# Designing a minibinder for a DhaL domain-containing protein

The target is a DhaL domain-containing protein from Ditrysia.

Target sequence: MKKFSEAVINYITTSSLQFPSKVIWELSEIAEDDMGGTSGGIYSLGLAAAAQSLAGEKAIDILAWQRSLESALQAISKYGGAEPGDRTMLDTLHSALKALRSGLKGGDAKKALTETIVAAEKGAKATITMMAKAGRAAYVSSEHLREEDAGAHAAALWTRAILSKIIKELYA

Starting binder sequence: MTKRELALQLAFFNLIYVALPRPSLQQISPKTDEELREEKKEIARAFLEASGEYTEEEIEEILEEAFN

Backbone model:
Amino acid sequence: MKKFSEAVINYITTSSLQFPSKVIWELSEIAEDDMGGTSGGIYSLGLAAAAQSLAGEKAIDILAWQRSLESALQAISKYGGAEPGDRTMLDTLHSALKALRSGLKGGDAKKALTETIVAAEKGAKATITMMAKAGRAAYVSSEHLREEDAGAHAAALWTRAILSKIIKELYA
Amino acid sequence: MTKRELALQLAFFNLIYVALPRPSLQQISPKTDEELREEKKEIARAFLEASGEYTEEEIEEILEEAFN
């Protein structure tokens, strides 16, 4: 959609991108106003909660980002009415959060991030056999039950994209 | 979800990577202005391509004007 693309381009070209909480907040507004669909509303809820969590941090380290993800998932669940197991992006991101939290206790950041990527993909694959909460009253064909939820799939892909770049930069 | 929509979401979320503070590990340097500009340009290109609303020539004109 041209409007969404223009909003993102305008933001990229006019902003310093130096303050993580502000960046995440601005992304929440772009998602709400211009991304559209159910995804835009859900991402906006999560990104806004993540931004507020980051704004409260004294230092933006990897644990600050873990807490921001936790806040995002809580907001999506509370205001979006979804839980893990309902065949949504939460299945991906909740699986990712669990792996990230567990891996960071181990002290090996590269391993923790690598395991988080795998967990996100496993979470997305798990949606193949789930029944959508929002569509429980509606019939869902068996062909649809053989594919990952589209939102869960997308979340696994951008999780891999972000974390792969971080891993490369940390261990180049 | 369409292939175009997926590409737009991937490019959108890459902004989180650009906004990440670089780890303060001993040998990791901050991004130069040129490196940051190139990362922004790459994301903008991905958005314009995924939109399907611009020719390659139009995309190059937009990027040149916005990022020099």

Every structure and binding outcome described here is computed rather than measured.

## 1. Positions 8 and 44

The first variant changes binder leucine 8 to isoleucine and alanine 44 to tyrosine. In the parent, the best design so far, Leu8 in helix 1 rests against target Phe4, while Ala44 in helix 2 grazes target Ile9 and Ile12.

The variant is predicted to destabilize binding, and no reliable bound arrangement emerges. A bulky tyrosine may crowd the interface, or the branched isoleucine may suit the helix less well.

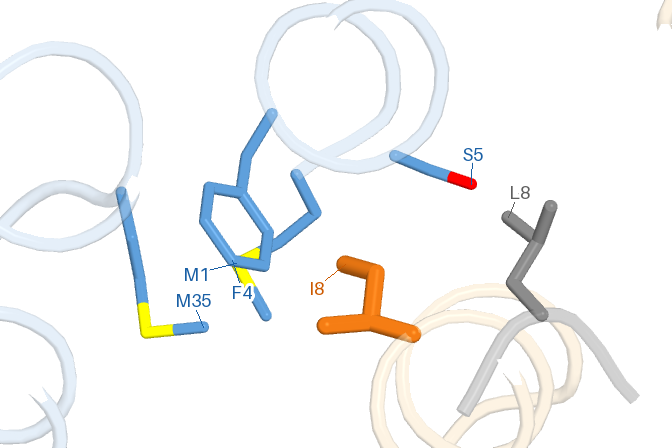
Leucine 8 to isoleucine near target Phe4 and Met35, with the old side chain gray, the new one orange and target residues blue. Throughout, dashed lines are the polar contacts of just the one model drawn; some don't hold up in repeat predictions, and the text doesn't count them.

## 2. Position 20

Binder leucine 20, which lies against target Trp65 and Ile166, is changed to lysine.

This substitution weakens predicted binding and leaves the binder's placement uncertain. The likely cause is the cost of burying a charge among nonpolar side chains.

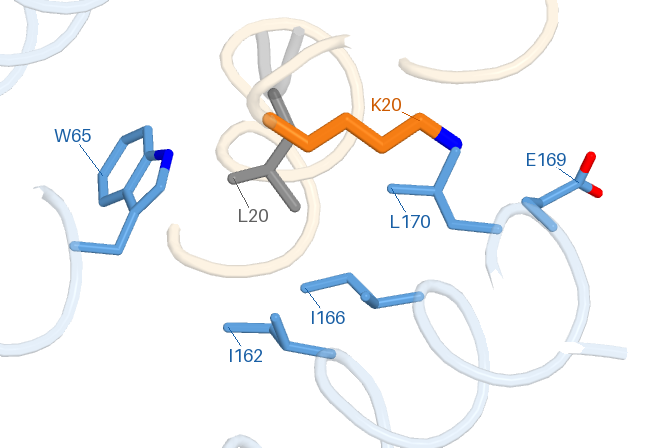
Leucine 20 to lysine near target Trp65, Ile162 and Ile166.

## 3. Positions 10 and 12

Binder leucine 10 becomes tyrosine and phenylalanine 12 becomes arginine. Leu10 contacts target Leu157 and Trp158. Phe12 occupies a pocket lined by target Phe4, Val8, Leu27, Ile30, Met35 and Leu47.

Predicted affinity is compromised, with no dependable model of the complex. Arginine seems poorly suited to so hydrophobic a pocket, although the larger tyrosine may also contribute.

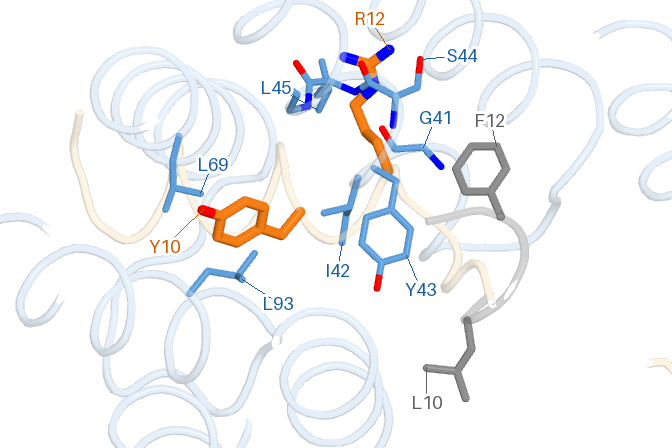
Phenylalanine 12 to arginine and leucine 10 to tyrosine, overlaid on the parent's pose near target Tyr43, Ser44 and Leu45.

## 4. Position 15

Binder leucine 15, in contact with target Ile12 and Leu27, is changed to tyrosine.

The modelled interface is plausibly less stable, and the binder has no well-defined position. A rigid ring with a polar hydroxyl probably fits poorly between these aliphatic neighbors.

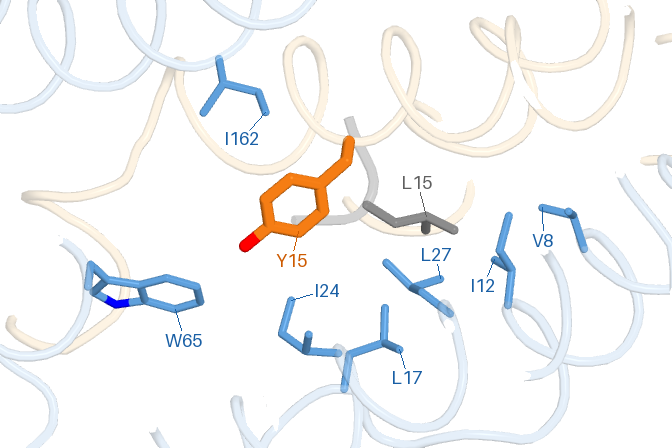
Leucine 15 to tyrosine, overlaid on the parent's pose near target Ile12, Leu17 and Leu27.

## 5. Positions 12 and 13

Binder phenylalanine 12 becomes leucine and phenylalanine 13 becomes methionine. The first ring fills the pocket around target Phe4 and Leu27, and the second meets target Tyr43 and Trp158.

The result is a predicted loss of affinity, without a trustworthy complex. Both replacements are hydrophobic, so the difficulty may be the loss of aromatic shape and surface at one or both sites.

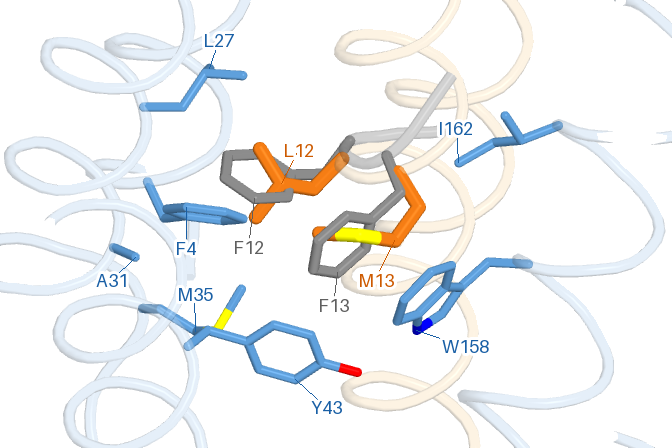
Phenylalanine 12 to leucine and phenylalanine 13 to methionine near target Phe4, Leu27, Tyr43 and Trp158.

## 6. Positions 21 and 53

Binder proline 21 becomes isoleucine and glutamate 53 becomes leucine. Pro21, in helix 1, touches target Pro20, Ile60 and Trp65. Glu53, in a loop, lies against target Lys2 and hydrogen-bonds to its backbone.

Relative to the parent, the pair strengthens the predicted association, and this variant becomes the parent. Ile21 meets target Ile166, while Leu53 stays against Lys2 without the hydrogen bond. Binder Phe13 and Tyr17 reach target Ile162 and binder Gln9 bonds to target Ser39, though binder Phe12 and Ile16 lose some packing. Removing proline may let the helix settle better, but neither substitution can be credited alone.

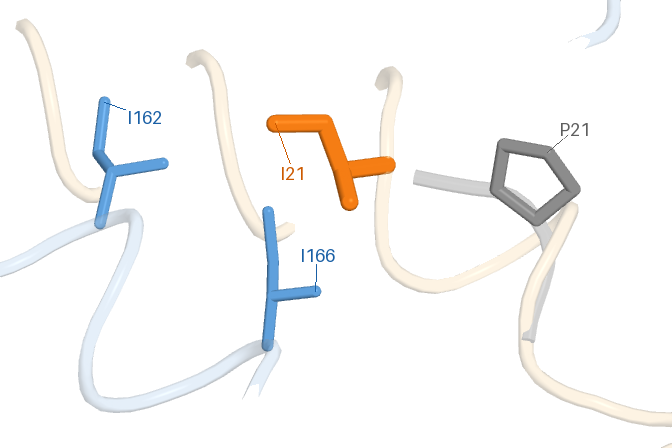
Proline 21 to isoleucine near target Ile162 and Ile166, with the old binder overlaid on the new pose.

## 7. Position 22

Binder arginine 22, now only marginally in contact with target Glu169, is changed to lysine.

The substitution is predicted to stabilize binding and is carried forward. Lys22 forms a salt bridge with Glu169, and binder Tyr17 regains a hydrogen bond to the same carboxylate, while a few nearby packing contacts lapse. Arginine made this bridge in the starting design, so lysine's advantage is probably its fit to the adjusted geometry.

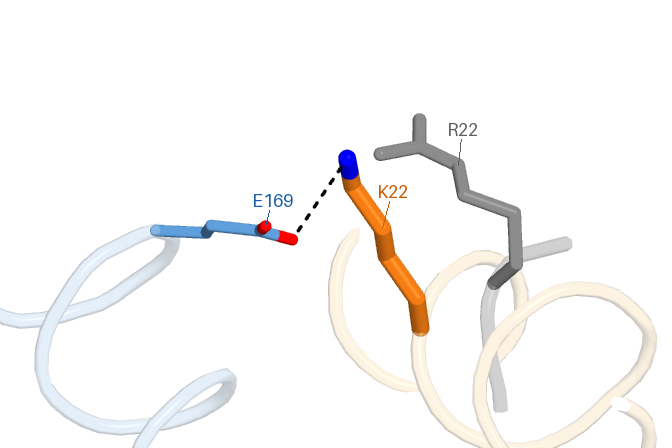
Arginine 22 to lysine beside target Glu169.

## 8. Positions 17 and 44

Binder tyrosine 17 becomes glycine and alanine 44 becomes asparagine. Tyr17 lies across target Ile162, Lys165 and Ile166 and bonds to Glu169. Ala44 brushes target Ile9.

The pair greatly weakens predicted binding. Asn44 contacts target Ile9 and Ile12 and bonds to Thr13, but Gly17 scarcely reaches Ile162, and binder Asn14 loses its bond to Lys165. The new contacts probably cannot offset losing the ring, particularly as glycine also tends to loosen helices.

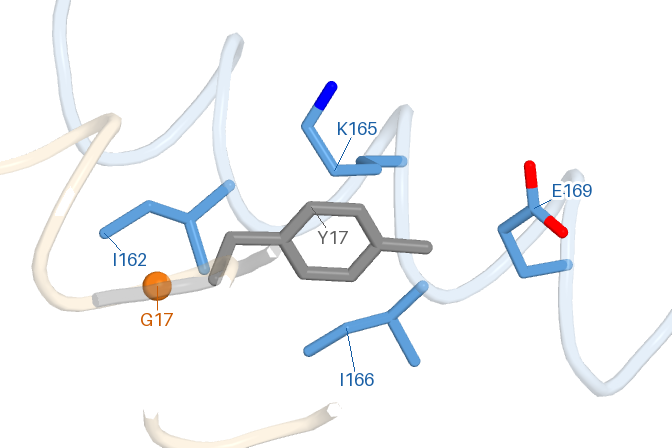
Tyrosine 17 to glycine near target Ile162, Lys165, Ile166 and Glu169.

## 9. Positions 17 and 54

Binder tyrosine 17, the partner of target Glu169, becomes glutamate, and tyrosine 54 becomes leucine. Tyr54, in a loop, rests on target Lys2 and Ser5 and hydrogen-bonds to the serine.

Predicted affinity is severely compromised, and no convincing complex forms. Glu17 would bring a negative charge close to Glu169, and Leu54 has no hydroxyl to offer Ser5. Either could matter.

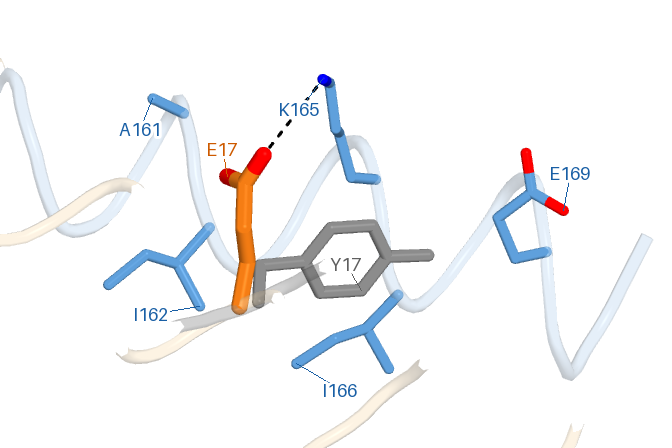
Tyrosine 17 to glutamate near target Lys165, Ile166 and Glu169.

## 10. Positions 27 and 64

Binder glutamine 27, in a loop, becomes glycine, and glutamate 64, in helix 3, becomes aspartate. Neither original residue has a persistent contact with the target.

The modelled interface is plausibly more stable, and this variant becomes the parent. Neither new residue engages the target, so contacts do not explain the gain. Glycine might ease the loop's conformation, but that is conjecture.

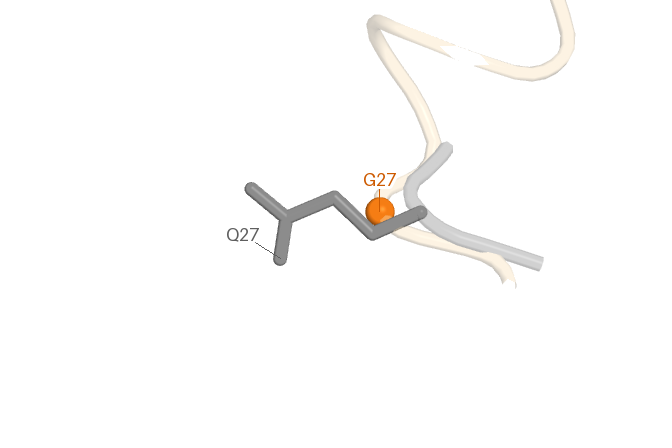
Glutamine 27 to glycine, with no target residue close enough to draw.

## 11. Positions 14 and 44

Binder asparagine 14 becomes tryptophan and alanine 44 becomes phenylalanine. Asn14 hydrogen-bonds to target Lys165, and Ala44 lightly touches target Ile9 and Ile12.

The variant shows a large predicted loss of affinity. Trp14 leans on Lys165 without the hydrogen bond, and Phe44 meets target Ile9 and Thr13. Meanwhile binder Leu8 separates from target Phe4, Gln9 from target Ser39, and Phe67 from target Thr13. The added bulk may displace established contacts.

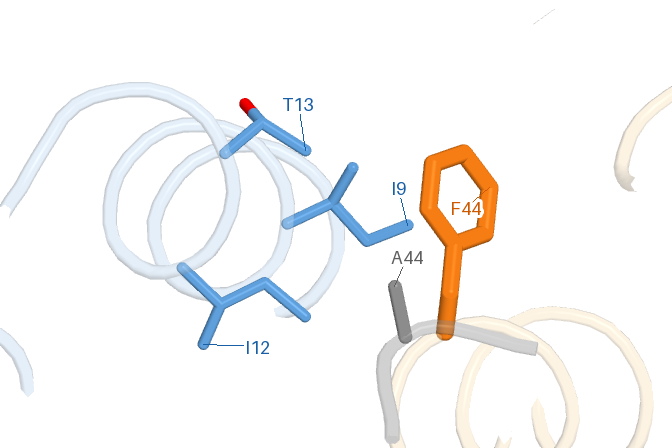
Alanine 44 to phenylalanine near target Ile9, Ile12 and Thr13.

## 12. Positions 43 and 47

Binder isoleucine 43 and phenylalanine 47, both in helix 2, become lysine. Ile43 grazes target Ile12, while Phe47 covers target Ser5, Val8 and Ile9.

Relative to the parent, the predicted association is much weaker. Neither lysine holds a contact, and binder Lys40 and Leu48 also lose packing. Charges on this face probably pull helix 2 away from a largely nonpolar surface.

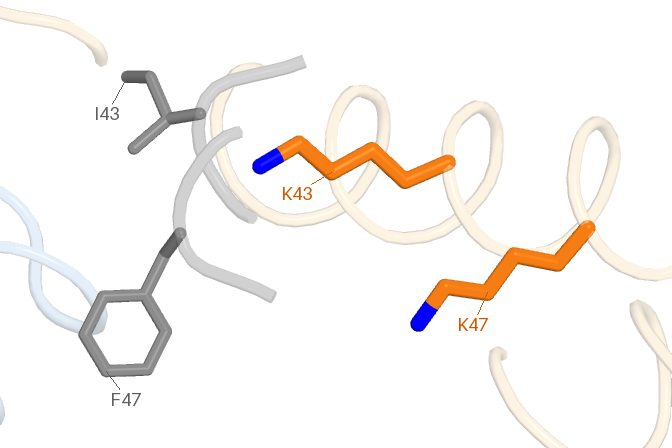
Phenylalanine 47 and isoleucine 43 to lysine, with the old binder overlaid on the new pose and no target residue close enough to draw.

## 13. Positions 12 and 33

Binder phenylalanine 12 becomes leucine and aspartate 33 becomes glutamate. Phe12 contacts target Phe4, Val8, Leu27, Met35 and Leu47, and Asp33 touches target Ser16.

The variant is predicted to be roughly neutral for binding, and the parent is retained. Leu12 keeps only Phe4 and Leu27, and Glu33 has no lasting partner. The pocket apparently tolerates a smaller hydrophobic residue. This casts suspicion on Met13 in variant 5, although that variant had a different parent.

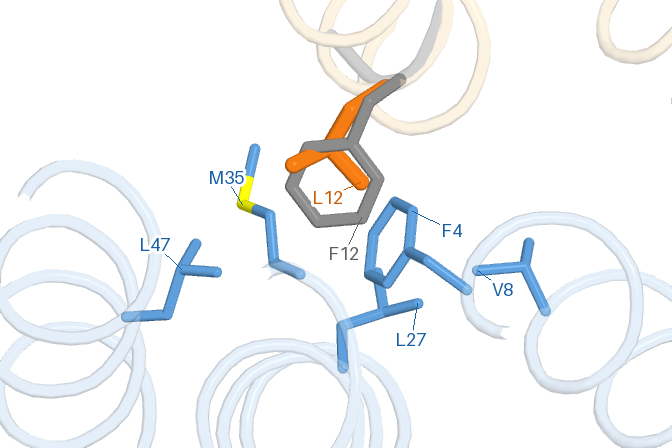
Phenylalanine 12 to leucine among target Phe4, Val8, Leu27, Met35 and Leu47.

## 14. Positions 21 and 32

Binder isoleucine 21 reverts to proline and threonine 32 becomes serine. Ile21 now rests on target Trp65, and Thr32, in a loop, skims target Gln18.

The pair sharply weakens predicted binding. Pro21 only brushes target Ile60, and Ser32 makes no sustained contact. Contacts shift along helix 1, where binder Phe12 and Ile16 gain packing but Leu8 and Gln9 lose partners. Together with variant 6, this suggests that proline misaligns the helix, though neither comparison isolates it.

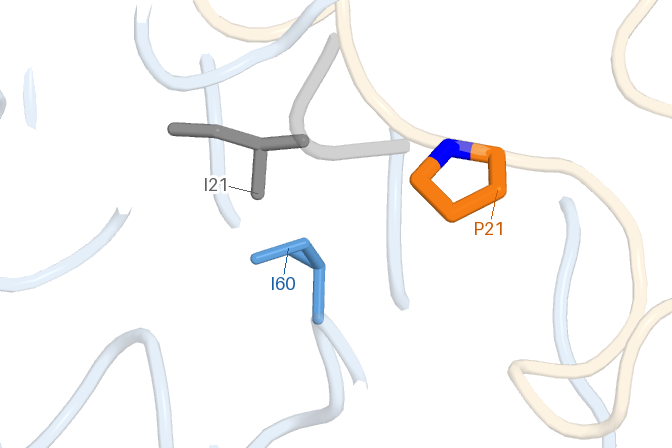
Isoleucine 21 to proline near target Ile60, with the old binder overlaid on the new pose.

## 15. Positions 47 and 53

Binder phenylalanine 47 becomes tyrosine and leucine 53 becomes methionine. Phe47 sits on target Ser5, Val8 and Ile9, and Leu53 on target Met1 and Lys2.

Predicted affinity is compromised. Both replacements keep these partners, and Tyr47 even adds a hydrogen bond to Ser5, so the contacts do not account for the decline. An extra hydrogen bond need not improve a design.

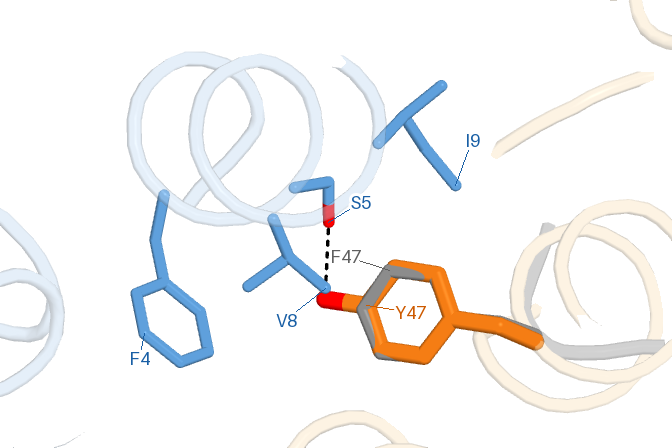
Phenylalanine 47 to tyrosine near target Ser5, Val8 and Ile9.

## 16. Positions 40 and 67

Binder lysine 40 becomes threonine and phenylalanine 67 becomes serine. Lys40 bonds to the backbone of target Ile12 and Ser15 and lies along Ile12 and Leu17. Phe67, in helix 3, touches target Thr13.

The modelled interface is plausibly far less stable. Thr40 meets only Thr13, and Ser67 loses contact. Threonine is probably too short to reach the backbone carbonyls at the end of the target's first helix, and losing the ring may compound the damage.

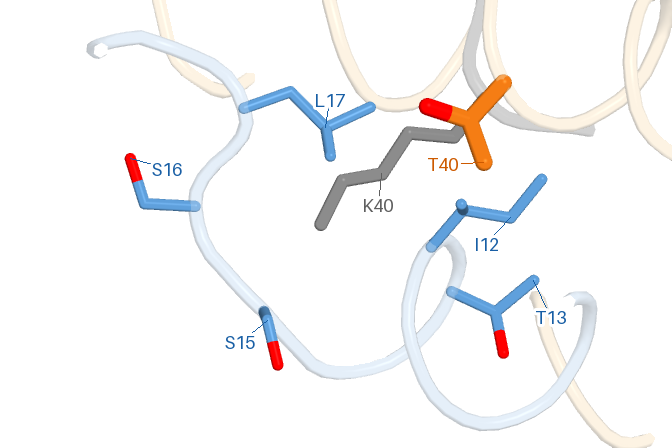
Lysine 40 to threonine near target Ile12, Thr13, Ser15 and Leu17.

## 17. Positions 21 and 47

Binder isoleucine 21 becomes aspartate and phenylalanine 47 becomes asparagine. Ile21 contacts target Trp65, and Phe47 contacts target Ser5, Val8 and Ile9.

The predicted affinity loss is large, and the bound arrangement is unresolved. Short polar side chains probably cannot replace the hydrophobic packing, although the contribution of each site is unknown.

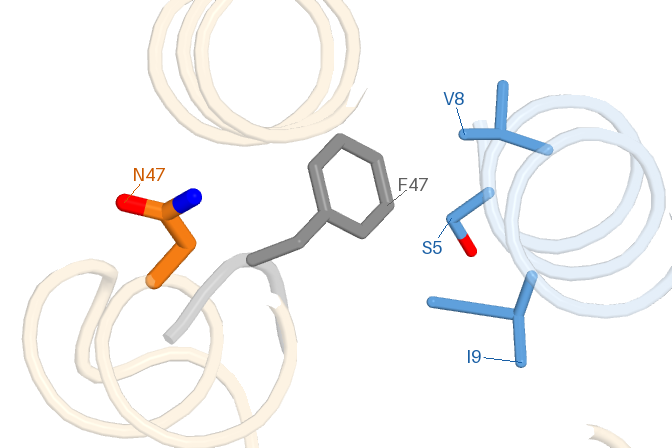
Phenylalanine 47 to asparagine, overlaid on the parent's pose near target Ser5, Val8 and Ile9.

## 18. Positions 24 and 53

Binder serine 24 becomes leucine and leucine 53 becomes methionine. Ser24 touches target Ile60 and hydrogen-bonds to Trp65, while Leu53 contacts target Met1 and Lys2.

Relative to the parent, the predicted association weakens. Leu24 meets target Pro20 and Ile60 but gives up the bond to Trp65, and Met53 retains only Lys2. Binder Gln9 and Lys40 also lose bonds to target Ser39 and Ser15. Serine's hydroxyl may be worth more than added bulk, but Met53, shared with variant 15, could also be responsible.

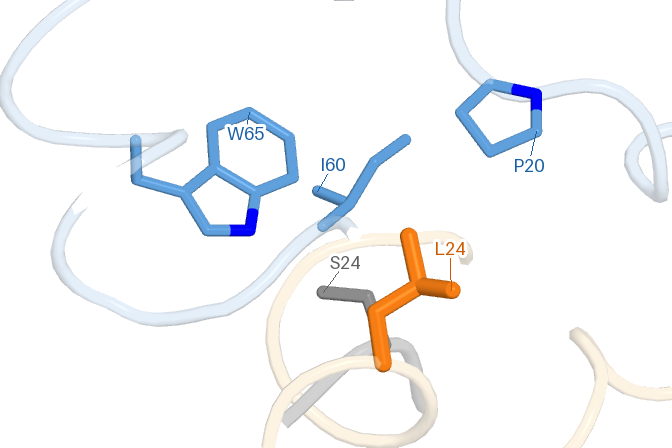
Serine 24 to leucine near target Pro20, Ile60 and Trp65.

## 19. Positions 17 and 44

Binder tyrosine 17 becomes leucine and alanine 44 becomes valine. Tyr17 spans target Ile162, Lys165 and Ile166 and bonds to Glu169, while Ala44 grazes target Ile9 and Ile12.

The variant is predicted to destabilize binding. Val44 meets Ile12, but Leu17 makes only glancing contacts with target Ile24, Trp65 and Ile162. The binder shifts, and its Met1 and Leu6 leave target Ala154. Tyrosine's ring and hydroxyl may together hold helix 1 in register, though valine could also drive the shift.

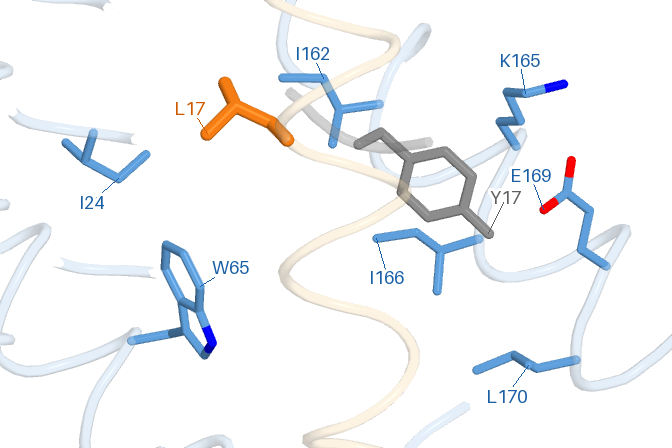
Tyrosine 17 to leucine near target Trp65, Ile162, Lys165 and Glu169.

## What the target favors

The best design overall is variant 10, which carries proline 21 to isoleucine, arginine 22 to lysine, glutamine 27 to glycine, glutamate 53 to leucine and glutamate 64 to aspartate. It is predicted to bind far better than the starting design, with a confidently modelled interface.

Final binder sequence: MTKRELALQLAFFNLIYVALIKPSLQGISPKTDEELREEKKEIARAFLEASGLYTEEEIEEILDEAFN

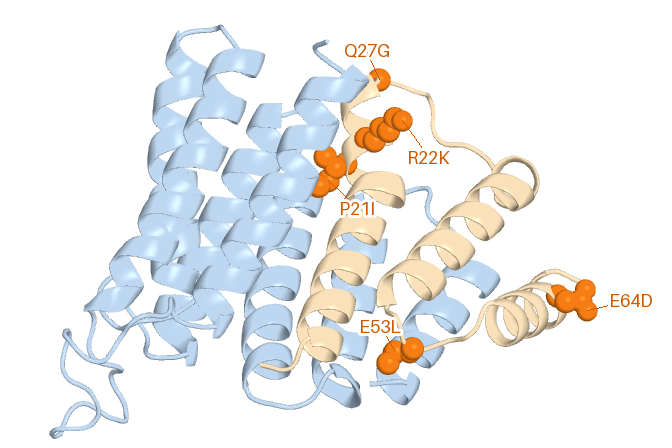
The final complex, with the target pale blue, the binder pale orange and side chains that differ from the start as orange spheres.

The predictions favor a hydrophobic face on binder helix 1. Position 12 suits phenylalanine and apparently tolerates leucine, while Phe13 meets the target's aromatic Tyr43 and Trp158. Leucine is preferred to tyrosine at 15 and to lysine at 20, and Ile21 rests on target Trp65. Farther along the binder, Phe47, Leu53, Tyr54 and Phe67 cover the target's amino-terminal region.

The favored polar groups have specific partners. Binder Tyr17 and Lys22 engage target Glu169, Asn14 bonds to target Lys165, Gln9 to target Ser39 and Tyr43, Ser24 to target Trp65, and Lys40 to the target backbone at Ile12 and Ser15.

The predictions disfavor charges on the hydrophobic faces, proline at binder position 21, removal of Tyr17 and enlargement of Ala44. Of these, only lysine at 20 is tested alone, so the others are patterns inferred from paired substitutions.